User: The target is a bacterial HDOD domain-containing protein.

Target sequence: MNSALYPSESELRNAYEIMKGIAVPSLPKVVLTIEKEMQNKDANIAEIADLISQDAAISGLVLKTINSPAFGMRRKFESIQHASVLLGLENIKNLVIASALKHVFETNQPAVQMIWEDVNAVAQCAVWISSSITSIANDEAYLAGLFHKSDALLMAKRFTDYDQVLRVGKSDPGKWIEEEERRYGTNHAIIGFILAESWKLPEIICLTILHHHRESCSEIEDEKLRELIATIKVANYILDIILLRESTTASDTLNFFAKAIKELALSSDEIETLKDQMTEFIFSK

Starting binder: SRGRIIFFNIIRYQIRRLKDIEGIEGSREELYRIMFPIVRELMYRLGYNDDDLFEELFNEAFDEVLN

Predicted structure:
């Protein structure tokens, strides 16, 4: 195991101890079927697309996601079969997982519901950023953005004091991690990594979830991984700005986002465009 | 108009956040008194400085969230 890139043995042990009290959501069976077919050299895209199409809820969400303005498709896809042929099974699998995640983690808890609104906004912004940068696929950006805080519901159900942690974390992402470590001996990035692995997410997405809180990722050799991490960081920065969160005034927080912006070589004009797009997307209806 | 819709939705979002996330408690009157100046200051920081429009939209959003 690469110790610098992956959680340490003690970090995993601590997280698994905490997770013993958490009911981890089951991976949808259609995802397992897709995974098996992708390992088959003679994968039948049409049969897999038909299987996905039989789940009306998942199909509708996948098509809505692909056809959203954030994905920038020139034409709308009318069927999963059409989308599967043009995008390939890996991309469709990632979107099916994203759709299933939304279905599994919906809740009536207002605080957690607002986190879901946040990660949906981050996911959309991540796609806009990836569309400006040629190295990251839109589905990878979307899924990483959506999943990177998806474990907050599970943590809230596990720990009665998690609401206090959420209040701290709303103003400062770094303080979120620190407070979790202080109270529980683990944090949502490590828990999120374990969940993503159990859900068969691509390794690059699992590692993005793990490292999204790091100030600097310059020591990471994989350029695509560095860019995806930076994409999630910038998307969170854009969201914090338009929601008027105070996290942008701390010196460490400014360094956190400045390094991500530099990694992606994003201009101030591009940042302003993303702010305008995000404001319109979230608040125009 | 589109700008009015965006302005209203930002105000509504801030009221929801103060109520549901920050956990401000009190009677309806107490909540209004606490939230109105906070949300007005936030909207000024976003460049929305039409006080008459703000009051109209805030009252509408406050009623919607607190109903």
């Amino acid at each position: 195991m690469n110790s610098a890139l992956y959680p340490s043995e003690s970090e995993l042990r601590n997280a698994y101890e905490i997770m013993k009290g958490i009911a981890v959501p089951s991976l949808p069976k259609v995802v397992l079927t897709i995974e098996k077919e992708m390992q088959n050299k003679d994968a039948n895209i049409a049969e897999i697309a038909d299987l996905i199409s039989q789940d009306a809820a998942i199909s509708g969400l996948v098509l809505k996601t692909i056809n959203s303005p954030a994905f920038g498709m020139r034409r709308k896809f009318e069927s999963i079969q059409h989308a599967s042929v043009l995008l390939g099974l890996e991309n469709i699998k990632n979107l099916v997982i994203a759709s299933a995640l939304k279905h599994v983690f919906e809740t009536n808890q207002p605080a957690v519901q607002m986190i879901w609104e946040d990660v949906n906004a981050v996911a959309q912004c991540a796609v806009w950023i990836s569309s400006s940068i040629t190295s990251i696929a839109n589905d990878e950006a979307y899924l990483a953005g959506l999943f990177h805080k998806s474990d907050a519901l599970l943590m809230a159900k596990r720990f009665t004091d998690y609401d206090q942690v959420l209040r701290v974390g709303k103003s400062d992402p770094g303080k979120w991690i620190e407070e979790e470590e202080r109270r529980y001996g683990t944090n949502h990035a490590i828990i999120g990594f374990i969940l993503a692995e159990s859900w068969k997410l691509p390794e690059i997405i699992c590692l993005t979830i793990l490292h999204h809180h790091r100030e600097s990722c310059s020591e990471i050799e994989d350029e695509k991984l560095r860019e995806l991490i930076a994409t999630i960081k910038v998307a969170n920065y854009i969201l914090d700005i338009i929601l008027l969160r105070e996290s942008t005034t701390a010196s460490d927080t400014l360094n956190f986002f400045a390094k991500a912006i530099k990694e992606l070589a994003l201009s101030s004009d591009e940042i302003e465009t993303l702010k305008d797009q995000m404001t319109e997307f979230i608040f125009s209806k | 108009s589109r700008g009015r819709i965006i302005f209203f939705n930002i105000i509504r979002y801030q009221i929801r956040r103060l109520k549901d996330i920050e956990g401000i408690e009190g009677s309806r009157e107490e909540l209004y008194r606490i939230m109105f100046p906070i949300v007005r200051e936030l909207m000024y920081r976003l460049g929305y400085n039409d006080d008459d429009l703000f009051e109209e939209l805030f009252n509408e959003a406050f009623d919607e969230v607190l109903n």

Advisor: All structures and changes in binding described here are computational predictions, not experimental observations.

User: What do D20Y and E60R do to the starting binder?

Advisor: The variant ranks better and becomes the parent, the design that replacements are made on and compared with. In helix 1, Y20 lies against target P110, as D20 did, and the backbone of binder E22 gains a hydrogen bond to target R167. Position 60, in helix 3, makes no lasting contact either way. An aromatic ring plausibly suits the nonpolar proline better than a carboxylate, but the replacements come together, so neither can take the credit.

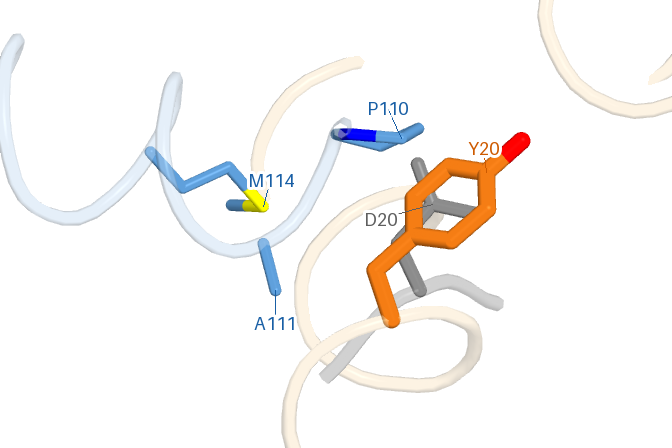
D20Y is shown with target P110, A111 and M114, with the old side chain gray, the new one orange and target residues blue. Only one of the repeated predictions is pictured each time, with dashes for its possible hydrogen bonds; some don't hold up in repeat predictions, and the text doesn't count them.

User: What about I5T, in helix 1?

Advisor: It ranks about the same, so the parent keeps I5. Isoleucine rests against target S284, whereas the smaller, polar threonine only grazes target F283, S284 and K285. Close packing here seems to matter little.

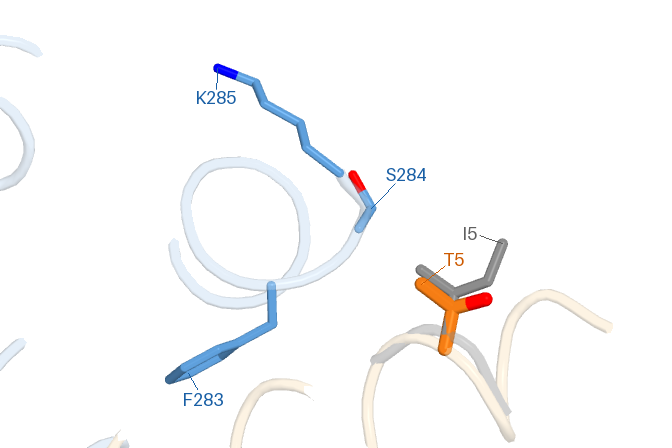
I5T is shown with target F283, S284 and K285.

User: And R2P with Y20R, both in helix 1?

Advisor: The modelled interface deteriorates sharply, and both are dropped. Proline cannot keep the salt bridge from binder R2 to target E280, and R20 merely brushes target P110, where tyrosine sat snugly. Binder E22 also loses its backbone hydrogen bond to target R167 and its salt bridge to target K170. Both ends of the helix give up contacts, so either replacement could be responsible.

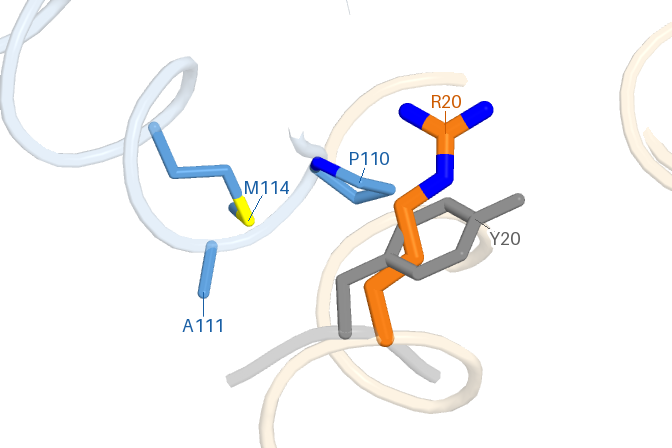
Y20R appears with target P110, A111 and M114.

User: How do R17N and G23N fare?

Advisor: The predicted effect is neutral, and the parent stays. In helix 1, R17 only skims target M114, and N17 is similarly marginal against target M114 and K170. In the following loop, N23 adds a hydrogen bond to target D163. Binder Y20 gains contact with target M114, but the backbone bond from binder E22 to target R167 goes. The gains and the loss may cancel.

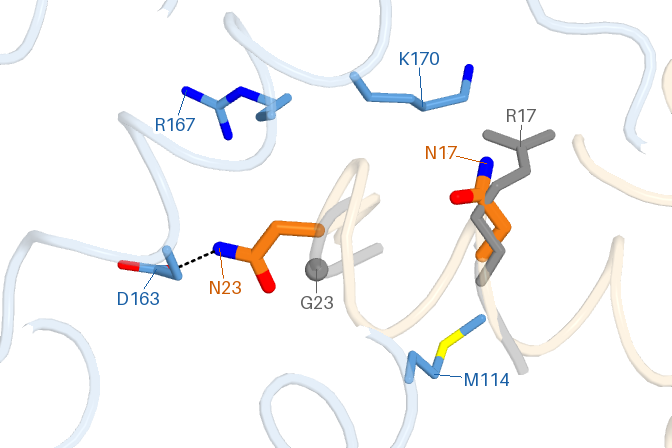
R17N and G23N are drawn with target M114, D163, R167 and K170.

User: What happens with I5R and R17Y?

Advisor: The ranking is essentially unchanged, so neither is kept. R5 retains isoleucine's contact with target S284 and reaches K285 as well, while Y17 settles against target M114 and R245, engaging more closely than arginine did. Binder Y13 gains a hydrogen bond to target D118, and binder Y20 meets target M114. The contacts don't explain why these additions bring no benefit.

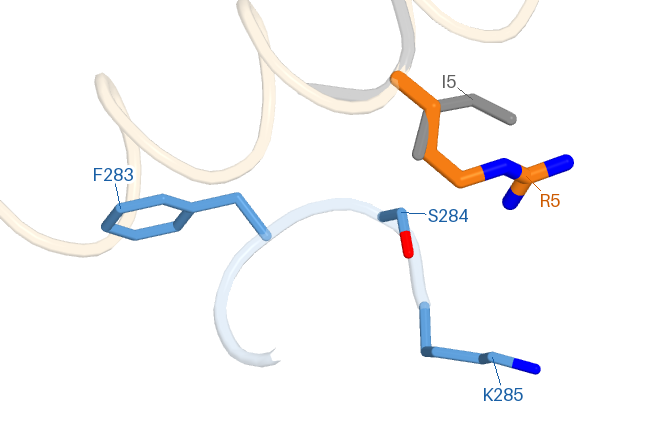
I5R is shown with target F283, S284 and K285.

User: What does I10Q do, in the middle of helix 1?

Advisor: The modelled interface improves, and Q10 joins the parent. Glutamine lies against target F283, just as isoleucine did, and binder E22 loses its backbone hydrogen bond to target R167, so the contacts don't account for the gain. One possibility is that glutamine's methylenes still cover the ring while its amide is more comfortable near water.

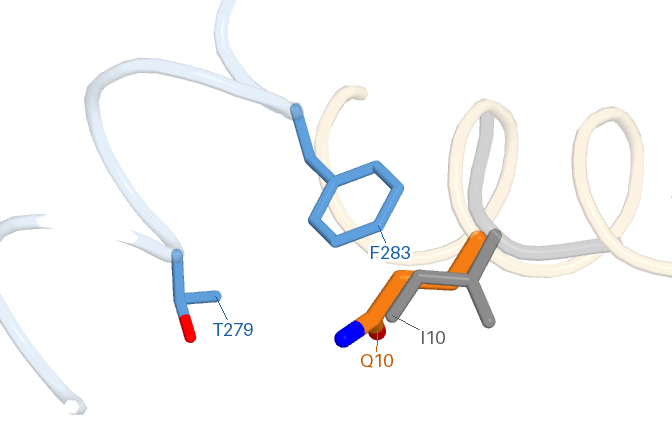
I10Q appears with target T279 and F283.

User: And L42I, in helix 2?

Advisor: This variant ranks worse, so L42 stays. Leucine makes a hydrophobic contact with target L244 that isoleucine fails to maintain. The two have the same atoms, but isoleucine branches closer to the backbone, which suggests that shape matters here as well as hydrophobicity.

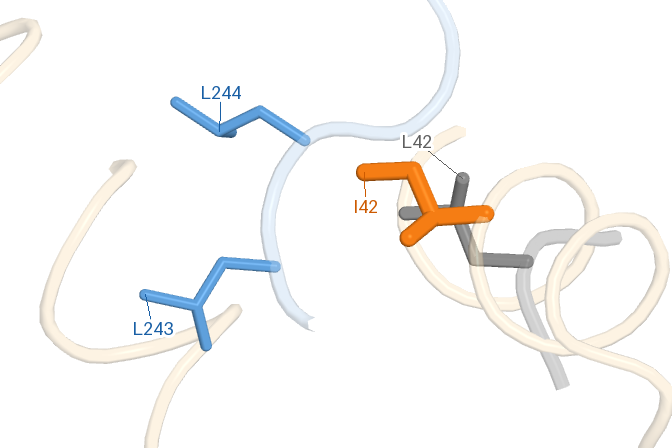
L42I is drawn with target L243 and L244.

User: What comes of R16P with R45G?

Advisor: The predicted effect is strongly negative, and the parent is retained. In helix 1, R16 runs along target M114 and forms a salt bridge with target E117; proline has no charge and hardly reaches the methionine. Binder R17 picks up contact with target M114, while binder I21 leaves target A111. Position 45, in helix 2, has no persistent partner before or after. The lost bridge is a likely cause, although proline and glycine can each destabilize a helix too.

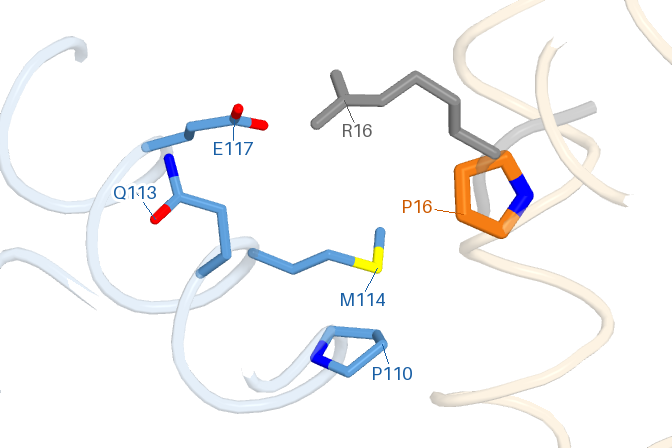
R16P is shown with target P110, Q113, M114 and E117.

User: How about I21M, near the end of helix 1?

Advisor: It ranks about level with the parent, which keeps I21. Both side chains sit against target A111 and M114, so this nonpolar patch appears to accept either a branched or a flexible hydrophobic partner.

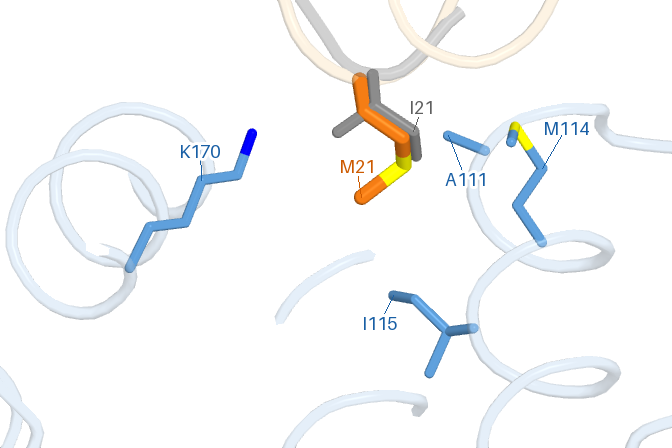
I21M appears with target A111, M114, I115 and K170.

User: What do F7M and Q14F, both in helix 1, change?

Advisor: Their predicted effect is positive, and both pass into the parent. Q14 made a hydrogen bond to the backbone of target L243; F14 instead sets its ring against target L244. Binder R17 now bonds to that backbone, though it also comes near the like charge of target R245. Neither residue at position 7 holds on to the target. Adding hydrophobic contact while the backbone keeps a partner could explain the gain, but a contribution from M7 cannot be excluded.

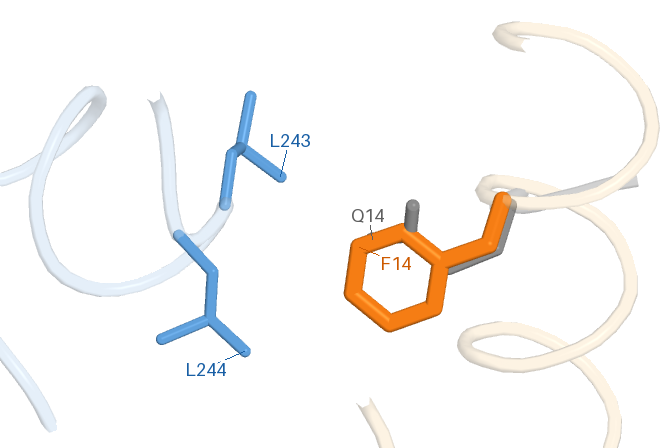
Q14F is drawn with target L243 and L244.

User: And R16W together with Y20D?

Advisor: That pair ranks far worse and is discarded. W16 touches target P110 and M114 but cannot reproduce arginine's salt bridge to target E117. D20 still meets target P110, now offering a charge in place of a ring. Binder Y13 loses target M114, and binder I21 shifts from target A111 to P110. Both the missing bridge and the missing tyrosine may contribute.

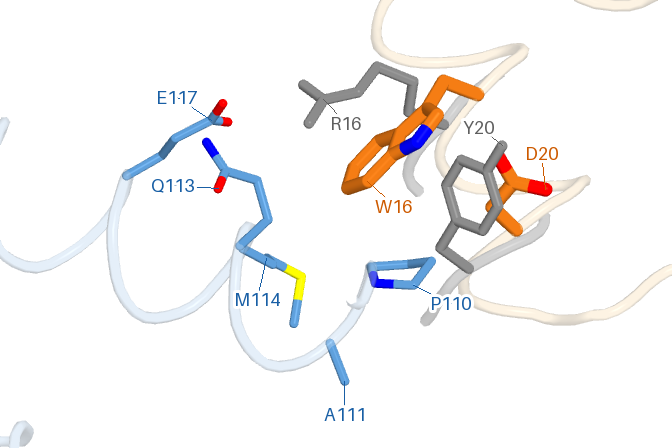
R16W and Y20D are shown with target P110, A111, Q113, M114 and E117.

User: What is the result of E22G and R45P?

Advisor: There is a large deterioration in the modelled interface, so the parent stands. At the end of helix 1, G22 gives up glutamate's salt bridge to target K170 and only grazes target R167. In this parent, R45 leans on target L244, which proline scarcely reaches. Binder I21 also loses target M114. Lost charge pairing and a distorted helix 2 are both plausible causes.

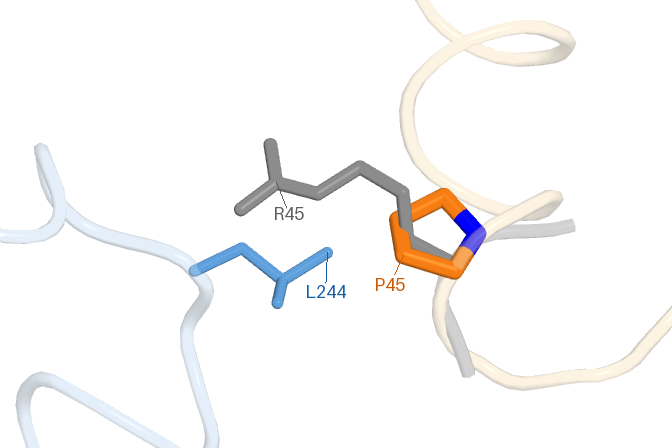
R45P appears with target L244.

User: How does Y13F with L42W compare?

Advisor: It ranks worse, and neither replacement is adopted. In helix 1, Y13 nestles among target M114, L243 and F283 and hydrogen bonds to target R245. Without the hydroxyl, F13 keeps only L243 and F283. W42 touches target L244 as leucine did, while binder R16 loses its salt bridge to target E117. The hydroxyl may matter, but tryptophan's bulk could also disturb the fit.

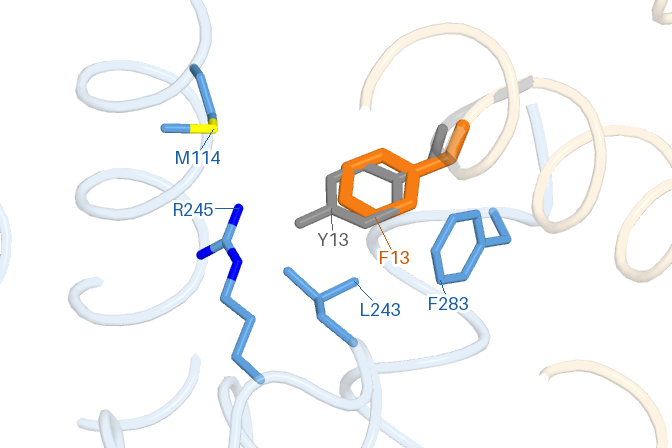
Y13F is drawn with target M114, L243, R245 and F283.

User: What about R16Y and L42K?

Advisor: The variant ranks far worse and is set aside. It cannot be placed reliably on the target, so its contacts are unknown. Chemically, Y16 removes the charge that paired with target E117, and K42 puts a charge where leucine met the nonpolar target L244. Either might undermine the interface.

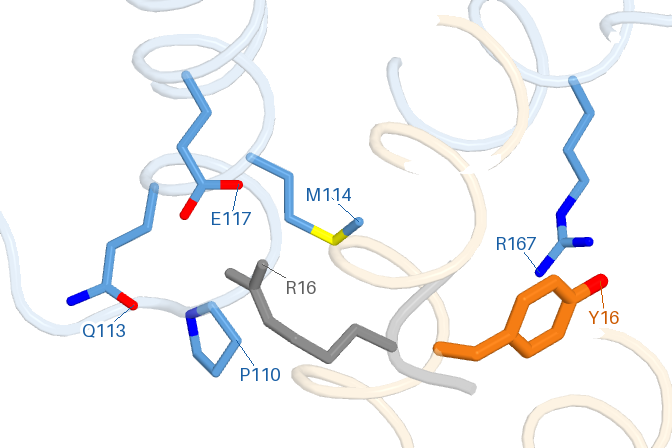
R16Y, with the variant overlaid on the parent's pose, is shown with target P110, Q113, M114, E117 and R167.

User: And Y13M on its own?

Advisor: The predicted effect is negative, so Y13 remains. Methionine preserves the contacts with target L243 and F283, but loses target M114 and the hydrogen bond to target R245. Phenylalanine lost the same interactions, and this isolated replacement supports the idea that the position needs tyrosine's reach and polar tip.

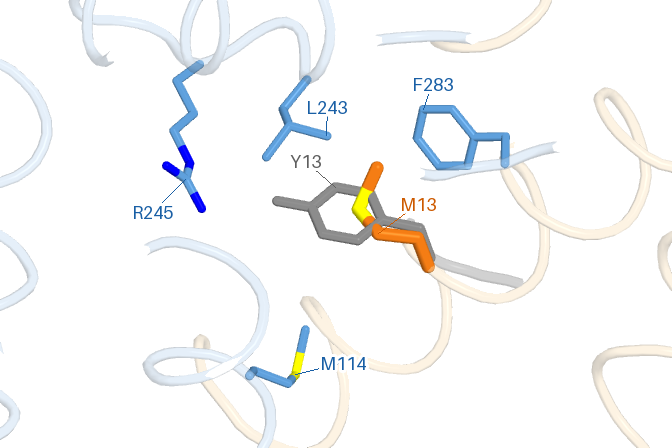
Y13M appears with target M114, L243, R245 and F283.

User: What does F14W do?

Advisor: The modelled interface deteriorates, and the parent keeps F14. Tryptophan covers target L243 as well as L244, phenylalanine's partner, so lost contact is not the explanation. The larger ring may simply fit less comfortably.

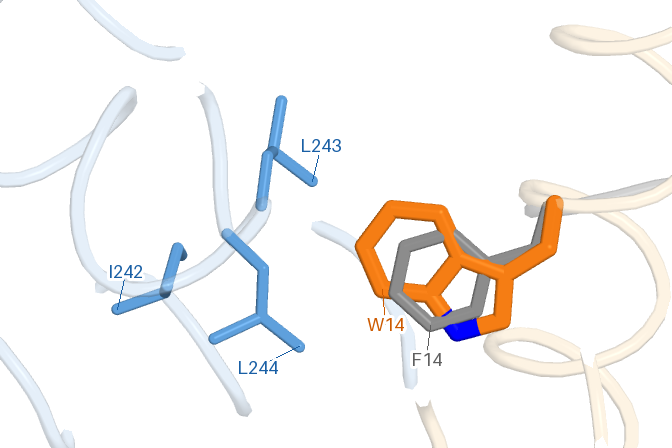
F14W is drawn with target I242, L243 and L244.

User: How do Y20E and N49D turn out?

Advisor: They rank far worse and are not carried forward. E20 stays against target P110, and binder position 49, in a loop, has no stable contact in either form. A carboxylate again seems a poor substitute for a ring beside proline, although an indirect effect of D49 remains possible.

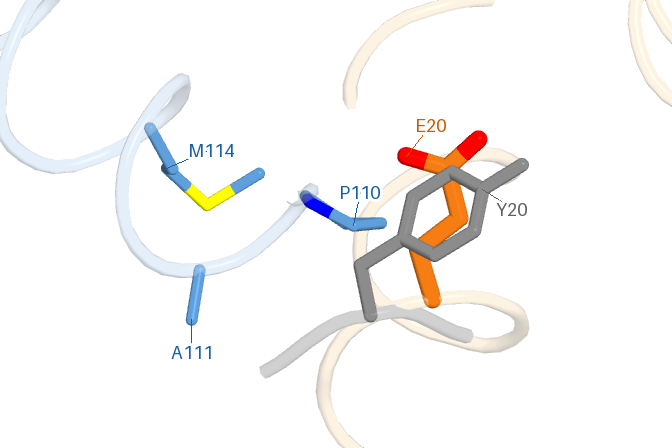
Y20E is shown with target P110, A111 and M114.

User: Which design is best overall?

Advisor: It is the parent carrying F7M, I10Q, Q14F, D20Y and E60R. It ranks far better than the start, and its interface is predicted with confidence.

Final binder: SRGRIIMFNQIRYFIRRLKYIEGIEGSREELYRIMFPIVRELMYRLGYNDDDLFEELFNRAFDEVLN

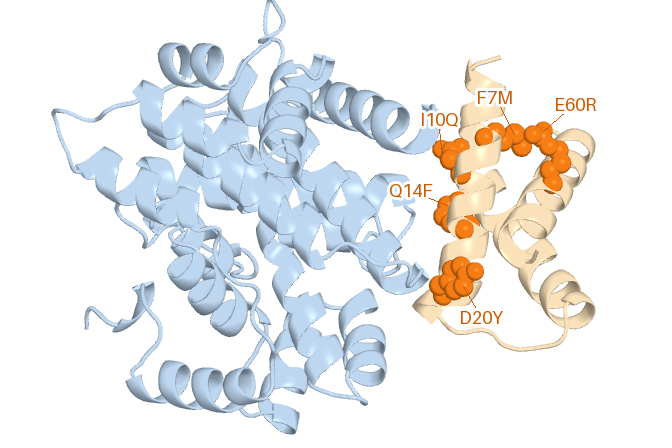
The whole final complex has the target in pale blue, the binder in pale orange and side chains that differ from the start as orange spheres.

User: What does this target want from a binder?

Advisor: The predictions favor well-shaped nonpolar contacts supported by salt bridges, mostly from helix 1. Binder I6, N9, Q10 and Y13 gather around target F283, while binder F14, L42, R45 and L46 meet target L244. Single replacements give the clearest preferences: glutamine over isoleucine at 10, tyrosine over methionine at 13, phenylalanine over tryptophan at 14, and leucine over isoleucine at 42. Binder position 5 is tolerant, and 21 accepts isoleucine or methionine.

Paired replacements suggest, less certainly, keeping binder Y20 against target P110, and binder R2, R16 and E22 opposite target E280, E117 and K170, respectively. With the same caution, the predictions favor avoiding charge at binder positions 20 and 42, proline or glycine in the helices, and bulky rings that displace a salt bridge.